The starting design is a 66-residue minibinder that lays two helices against an HTH deoR-type domain-containing protein from Bacillales. All structures here are predicted, and every binding outcome is computed from them rather than measured.

Target sequence: MLPIERKKQILTWLQKVDFLRVTEISKRLNVSEMTVYRDVAALVKEGKVLKTSNGIAVAGATADFQGCVYCAKPIHTRLTVQLILTDDQIEQTCCMHCALLRYSKIEFKVAQLICQDFLTDTTINAKKATFLIDSTAQINCCRPEVLPFASQPQAQQFQYGFGGQLMLFDEALIELKQAMTGQACRH

Starting binder: QTELEEAEDNMDEALALKHKYLDLYYEATDAGDKAKAKASWAKSREQVYLYNVQEKRYDRLKREQQ

Backbone model:
């Protein structure tokens, strides 16, 4: 089988699966893994695939994907936070936990930090919000969980039911930096 | 190495590379190097995608193990 024919076959398989292992490609084509790595290198150079140490995925799919800039989780929930940068670029995180950690890395570049009140879904300036941290509500998988509130009395009512600590922005930022030193959010 | 462990390792690598390319993006932005900033941002987004591919794979393999 010619190299061009092997590369076409690999791309055809990637139309049906999200990820294809080098060992599986080698087995299906009955060629060495070294030959597969060479074919993959050519496909990467052509911009058709992305590779890991042990397999490949289709490159073009990234145009349709949105994820949290910090943890890569989907950002389709009402917990989504926007970081509006001083150059008018916008970054999004899946929740306030990731937003605080992202902010801690780029704070001098952030012009606005926008989140939604957890109970009412109203847009609020995160720097003026009350946060309930490490409650047992388990709204998402980022730990410690950070829930934003526009109203401190409502945050306190939620705290009575689900526990956690109430903090303002600067306190929450310090708390998250200490808790997550050296460890990226993983979910 | 099991296929489940492979998927987990691939997620860890993708996350680390995402952060590396984001750091390069902000470094390039501070330096005014728009070409490097654009390339680094694109590479960070590729790693986000790869992470999600491996997470989906991990979840499937975990269910098959049960």
């Amino acid at each position: 089988m010619l190299p061009i024919e092997r590369k076409k076959q690999i791309l055809t398989w990637l139309q049906k699966v999200d990820f294809l292992r080098v060992t599986e490609i080698s087995k299906r084509l009955n060629v060495s893994e070294m030959t597969v790595y060479r074919d993959v290198a050519a496909l990467v150079k052509e911009g058709k695939v992305l590779k890991t140490s042990n397999g490949i995925a289709v490159a073009g799919a990234t145009a349709d994907f949105q994820g949290c800039v910090y943890c890569a989780k989907p950002i389709h929930t009402r917990l989504t936070v926007q970081l509006i940068l001083t150059d008018d670029q916008i970054e999004q995180t899946c929740c306030m936990h990731c937003a605080l950690l992202r902010y801690s890395k780029i704070e001098f570049k952030v012009a606005q930090l926008i989140c939604q009140d957890f109970l009412t879904d109203t847009t609020i300036n995160a720097k003026k919000a009350t946060f309930l941290i490490d409650s047992t509500a388990q709204i998402n998988c980022c730990r410690p969980e950070v829930l934003p509130f526009a109203s401190q009395p409502q945050a306190q009512q939620f705290q009575y039911g689900f526990g956690g600590q109430l903090m303002l922005f600067d306190e929450a930022l310090i708390e998250l930096k200490q808790a997550m030193t050296g460890q990226a959010c993983r979910h | 190495q099991t296929e489940l462990e492979e998927a987990e390792d691939n997620m860890d690598e993708a996350l680390a590379l995402k952060h590396k390319y984001l750091d390069l993006y902000y470094e390039a932005t501070d330096a005014g190097d728009k070409a490097k900033a654009k390339a680094s941002w694109a590479k960070s987004r590729e790693q986000v995608y790869l992470y999600n591919v491996q997470e989906k794979r991990y979840d499937r393999l975990k269910r098959e193990q049960q």

The binder's first helix stretches from target Arg21 and Asn54 to a basic target helix bearing Arg102 and Lys109. Its second helix covers target Phe19, Leu50 and the loop around Phe65. Each design is made from and compared with the baseline, the best sequence so far. Substitutions are always in the binder.

## Design 1: Val53Met

Val53Met, in the second helix, is expected to reduce affinity sharply. Valine rests against target Asp18 and Phe19, whereas with methionine the binder cannot be placed reliably. The site may lack room for a longer side chain.

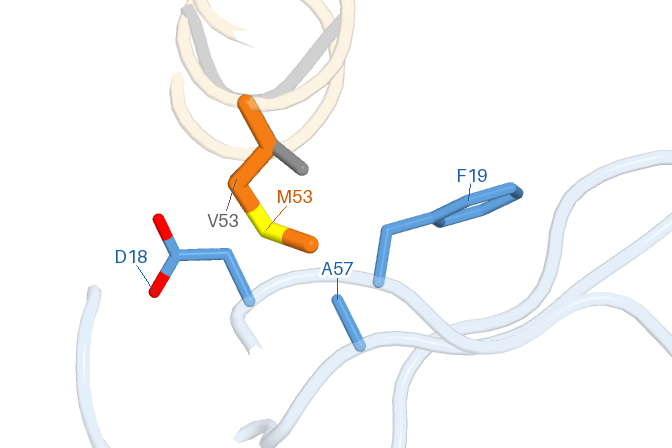
Val53Met is overlaid on the earlier pose, with the old side chain gray, the new one orange, and target Asp18, Phe19 and Ala57 blue. Each close-up shows one of several predicted models, with close polar atoms joined by dashes; a bond that most other predictions lack is treated as absent in the text.

## Design 2: Glu6Tyr and Tyr49Met

With Glu6Tyr and Tyr49Met, predicted binding is greatly reduced. In the baseline, binder Glu6 forms a salt bridge with target Arg21, and binder Tyr49 lies against target Leu50, Ala61 and Thr62. No dependable complex emerges, and either the lost charge or the lost ring could be responsible.

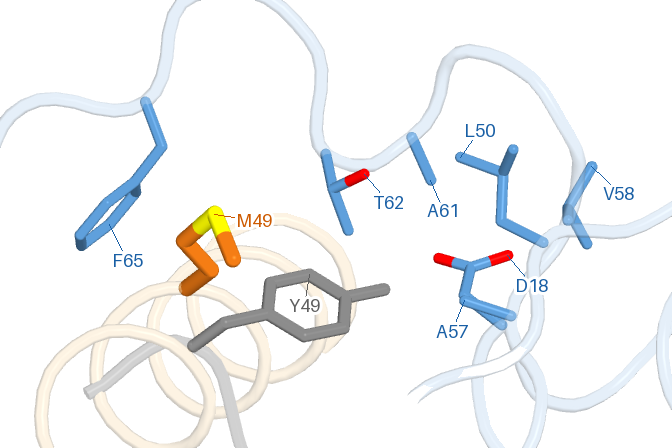
Tyr49Met is shown with target Leu50, Ala61, Thr62 and Phe65.

## Design 3: Val48Leu

Val48Leu leaves predicted binding essentially unchanged. Both side chains reach from the second helix to target Phe65 and Ala72, so the extra carbon appears tolerated without finding a new partner. Valine stays.

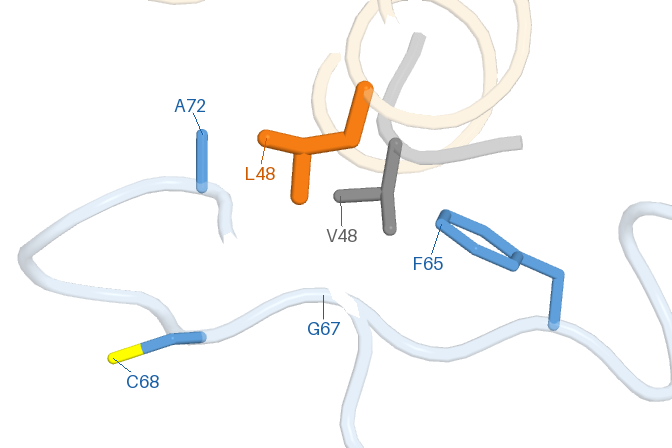
Val48Leu appears beside target Phe65 and Ala72.

## Design 4: Met11Leu and Tyr49Ala

The design combining Met11Leu and Tyr49Ala underperforms in silico. Binder position 11, previously without a steady partner, just grazes target Arg186. Alanine retains only a faint touch on target Leu50, giving up target Ala61 and Thr62. Losing tyrosine's broad surface probably outweighs new packing nearby, although neither substitution is tested alone.

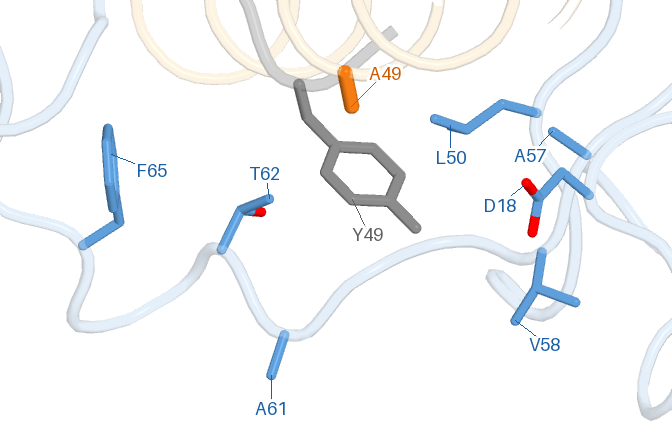
Tyr49Ala is drawn with target Leu50, Ala61 and Thr62.

## Design 5: Glu6Lys

Predicted binding falls steeply with Glu6Lys. The original glutamate, early in the first helix, pairs with target Arg21 and touches target Asn54. Lysine would bring like charges together, but repulsion remains an inference because the variant's placement is uncertain.

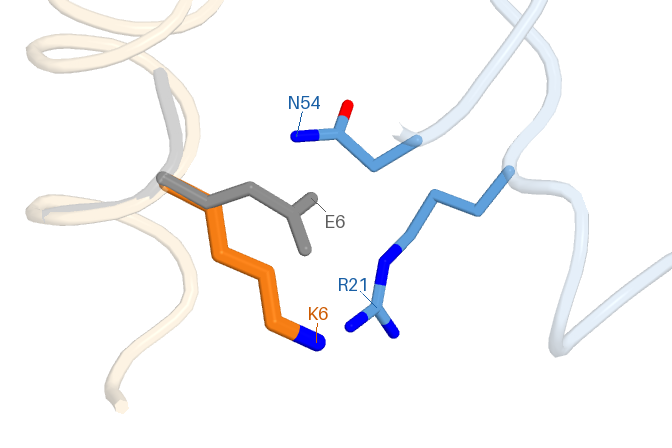
Glu6Lys is overlaid on the earlier pose beside target Arg21 and Asn54.

## Design 6: Tyr26Asp

Tyr26Asp is expected to enhance affinity and becomes the baseline. Late in the first helix, tyrosine simply leans on target Arg102. Aspartate forms salt bridges with target Arg102 and Lys109, and its backbone hydrogen-bonds to that lysine. Binder Asp23 also pairs with target Lys105, while binder Leu22 settles against target Val69 and Arg102. A small acid seems to complement this basic patch and help its neighbors engage.

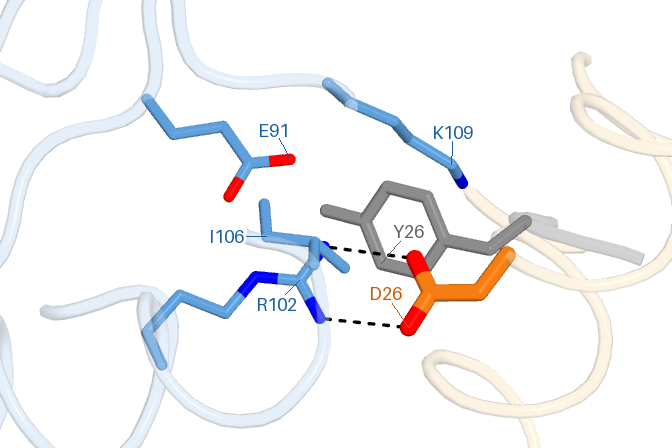
Tyr26Asp is shown among target Glu91, Arg102, Ile106 and Lys109.

## Design 7: Tyr51Arg

Tyr51Arg performs about as well as the baseline in silico and is not kept. Either residue contacts target Ala72 from the second helix, suggesting that arginine's aliphatic stem can stand in for the ring.

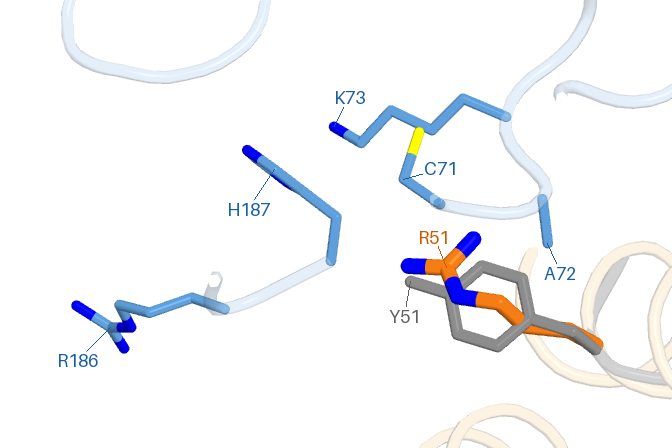
Tyr51Arg appears with target Ala72, Lys73 and His187.

## Design 8: Glu8Arg and Asn10Asp

Together, Glu8Arg and Asn10Asp improve predicted binding, and both are carried forward. Binder position 8 loses a marginal contact with target Arg186. At position 10, aspartate preserves asparagine's hydrogen bond to target Asn54 and adds another to target Thr52. A turn along the first helix, binder Glu13 gains hydrogen bonds to target Ser53. This richer polar network is a plausible cause, but the substitutions' contributions cannot be separated.

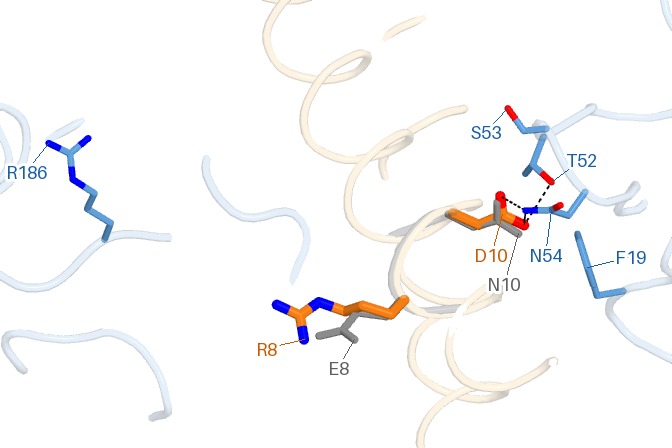
Asn10Asp and Glu8Arg are drawn with target Thr52, Ser53, Asn54 and Arg186.

## Design 9: Leu22Asp and Asn52Tyr

Pairing Leu22Asp with Asn52Tyr is expected to reduce affinity. Leucine's packing against target Val69 and Arg102 dwindles to a brush with the valine, and binder Asp26 loses its backbone hydrogen bond to target Lys109. On the second helix, tyrosine still meets target Phe65 and Pro74 but lacks asparagine's hydrogen bond to the target Ala72 backbone. Either substitution could account for the decline.

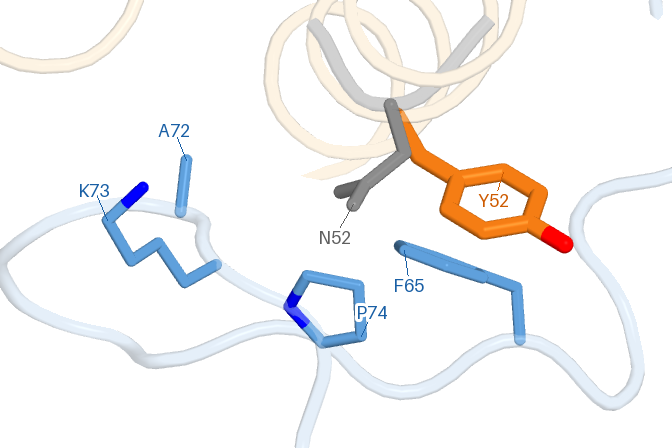
Asn52Tyr is shown beside target Phe65, Ala72 and Pro74.

## Design 10: Leu22Tyr

Leu22Tyr underperforms by a wide margin in silico. The ring contacts target Tyr70 instead of target Val69 and Arg102, and binder Asp26 again loses its backbone hydrogen bond. Tyrosine may be too bulky for leucine's place, unsettling this end of the first helix.

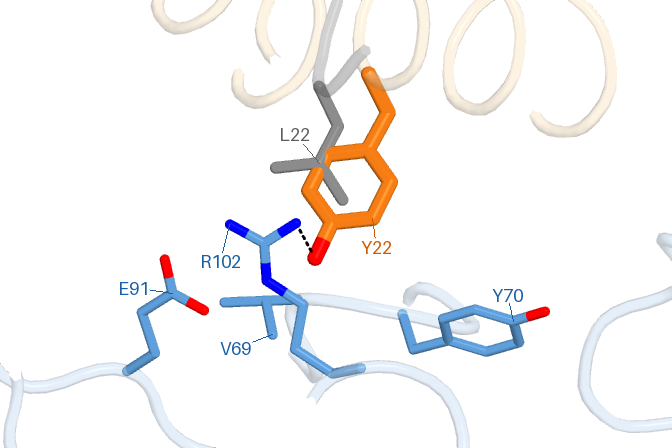
Leu22Tyr appears among target Val69, Tyr70 and Arg102.

## Design 11: Arg45Leu

Arg45Leu has little effect on expected affinity, so arginine remains. From the second helix, it hydrogen-bonds to the backbone of target Gly67, while leucine finds no lasting partner. That bond apparently adds little, perhaps because water can replace it.

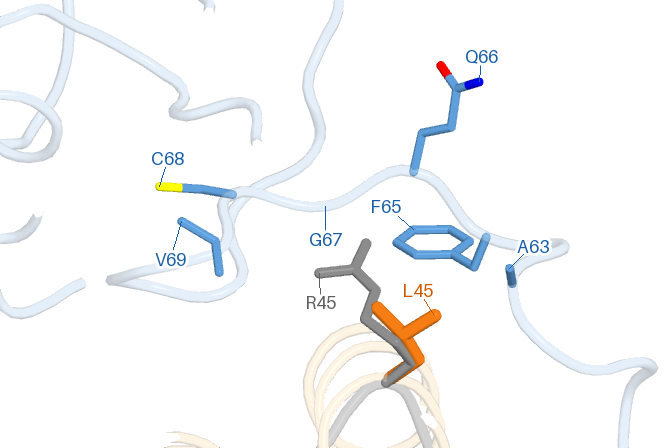
Arg45Leu is drawn near target Phe65, Gln66 and Gly67.

## Design 12: Glu6Pro

Predicted binding is reduced by Glu6Pro. Proline only skims target Arg21, and both binder positions 3 and 6 lose their salt bridges to it. Binder Asp10 takes up that arginine but gives up its hydrogen bond to target Thr52. The missing charge probably matters, as may proline's tendency to distort helices.

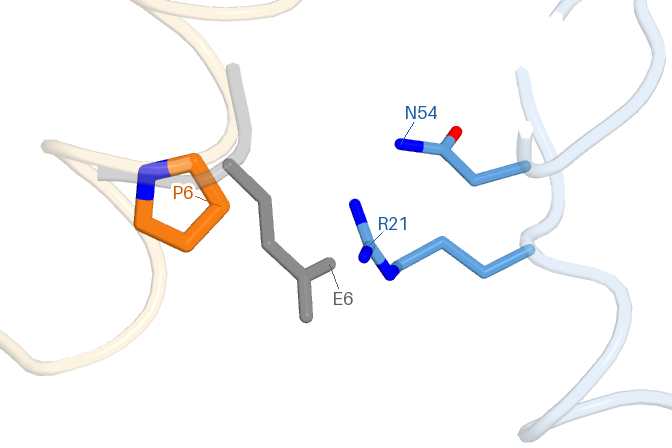
Glu6Pro is shown with target Arg21 and Asn54.

## Design 13: Lys18Met

Lys18Met outperforms the baseline in silico and is adopted. From the middle of the first helix, lysine hydrogen-bonds to the backbone of target Val69 and Tyr70. Methionine instead nestles against these residues and target Ala72. Stripping water from a charged group is costly, so a flexible nonpolar side chain may suit this loop better.

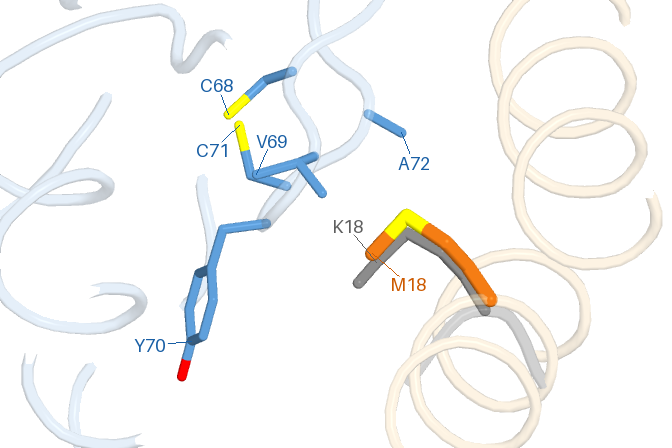
Lys18Met appears beside target Val69, Tyr70 and Ala72.

## Design 14: Glu55Lys

With Glu55Lys, predicted binding is about the same, and the baseline stands. The second helix loses a salt bridge to target Lys73, and the new lysine has no consistent contact. It may simply turn toward solvent, leaving a pairing that contributes little.

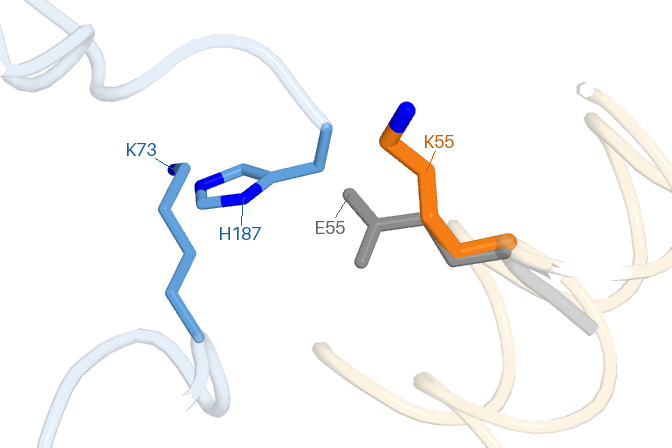
Glu55Lys is drawn with target Lys73 and His187.

## Design 15: Gln54Phe

Gln54Phe roughly matches the baseline in silico and is not retained. This second-helix position keeps its contact with target Phe19 and now reaches target Thr52. Binder Asp10 gains a salt bridge to target Arg21 as binder Glu3 loses its own, and binder Asp26 approaches the like-charged target Glu91. The gains and losses may cancel.

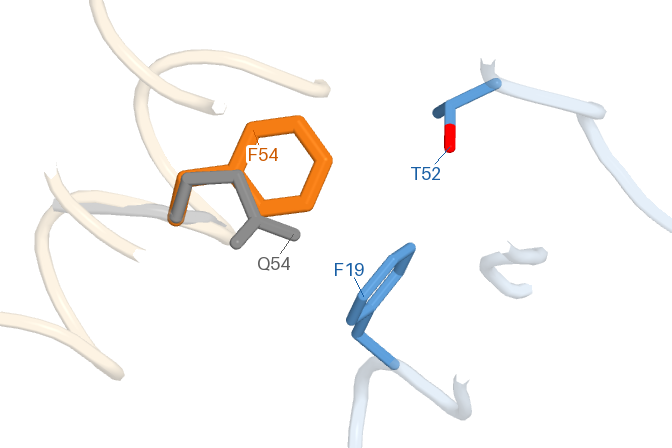
Gln54Phe is shown beside target Phe19 and Thr52.

## Design 16: Leu22Lys and Glu55Leu

Leu22Lys and Glu55Leu together are expected to reduce affinity. Lysine gives up leucine's contact with target Val69 and puts positive charge beside target Arg102. Binder position 55 trades its salt bridge with target Lys73 for contact with target His187. Since Glu55Lys tolerates losing that bridge, Leu22Lys is the likelier cause, though it is not isolated.

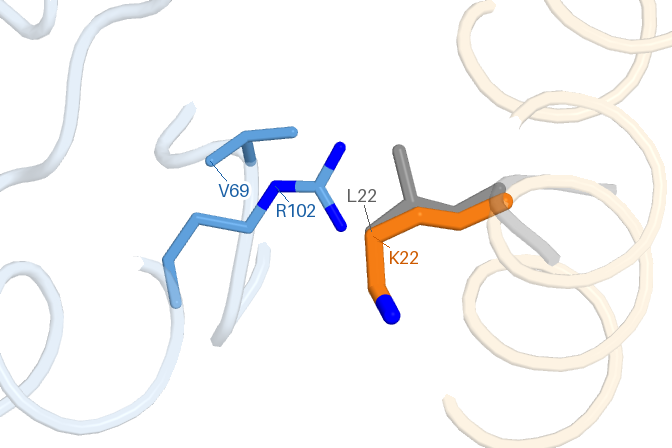
Leu22Lys appears with target Val69 and Arg102.

## Design 17: Asn52Gln

Asn52Gln brings no clear change in predicted binding, so asparagine stays. Glutamine preserves the contact with target Phe65 and the hydrogen bond to the target Ala72 backbone. It also touches target Pro74 and bonds to the target Gln66 backbone, gains perhaps offset by the cost of ordering a longer side chain.

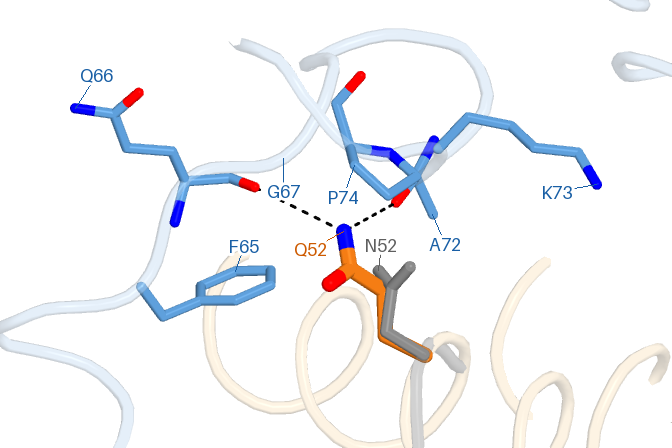
Asn52Gln is drawn among target Phe65, Gln66, Ala72 and Pro74.

## What this target wants

Design 13 is the best overall. It carries Glu8Arg, Asn10Asp, Lys18Met and Tyr26Asp, has a confidently modelled interface, and far outperforms the starting design in silico.

Final binder: QTELEEARDDMDEALALMHKYLDLYDEATDAGDKAKAKASWAKSREQVYLYNVQEKRYDRLKREQQ

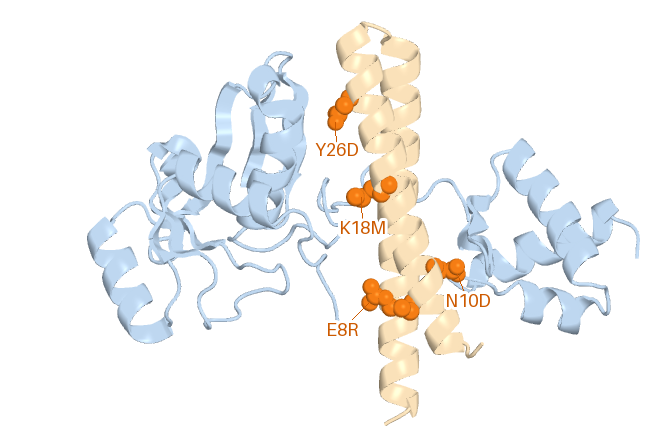
The final complex shows the target in pale blue and the binder in pale orange, with the substituted side chains as orange spheres.

The predictions favor a first helix with acidic contacts toward both ends and nonpolar ones between. Binder Glu6 pairs with target Arg21, while binder Asp26, flanked by Asp23 and Asp30, faces target Arg102, Lys105 and Lys109. Binder Asp10 hydrogen-bonds to target Thr52 and Asn54, though its predicted benefit is seen only together with Glu8Arg. In the middle, binder Met18 and Leu22 supply medium-sized hydrophobic side chains around target Val69.

On the second helix, the predictions favor compact Val53 against target Asp18 and Phe19, and probably a broad ring at binder position 49. Binder positions 45, 48, 51, 52, 54 and 55 each tolerate the single substitution tried, without clear gain, so an added contact need not raise predicted affinity. The changes to avoid, by these predictions, are removing the acid at binder position 6, lengthening 53 to methionine, placing a bulky ring at 22 and, less certainly, charging 22 or shrinking 49.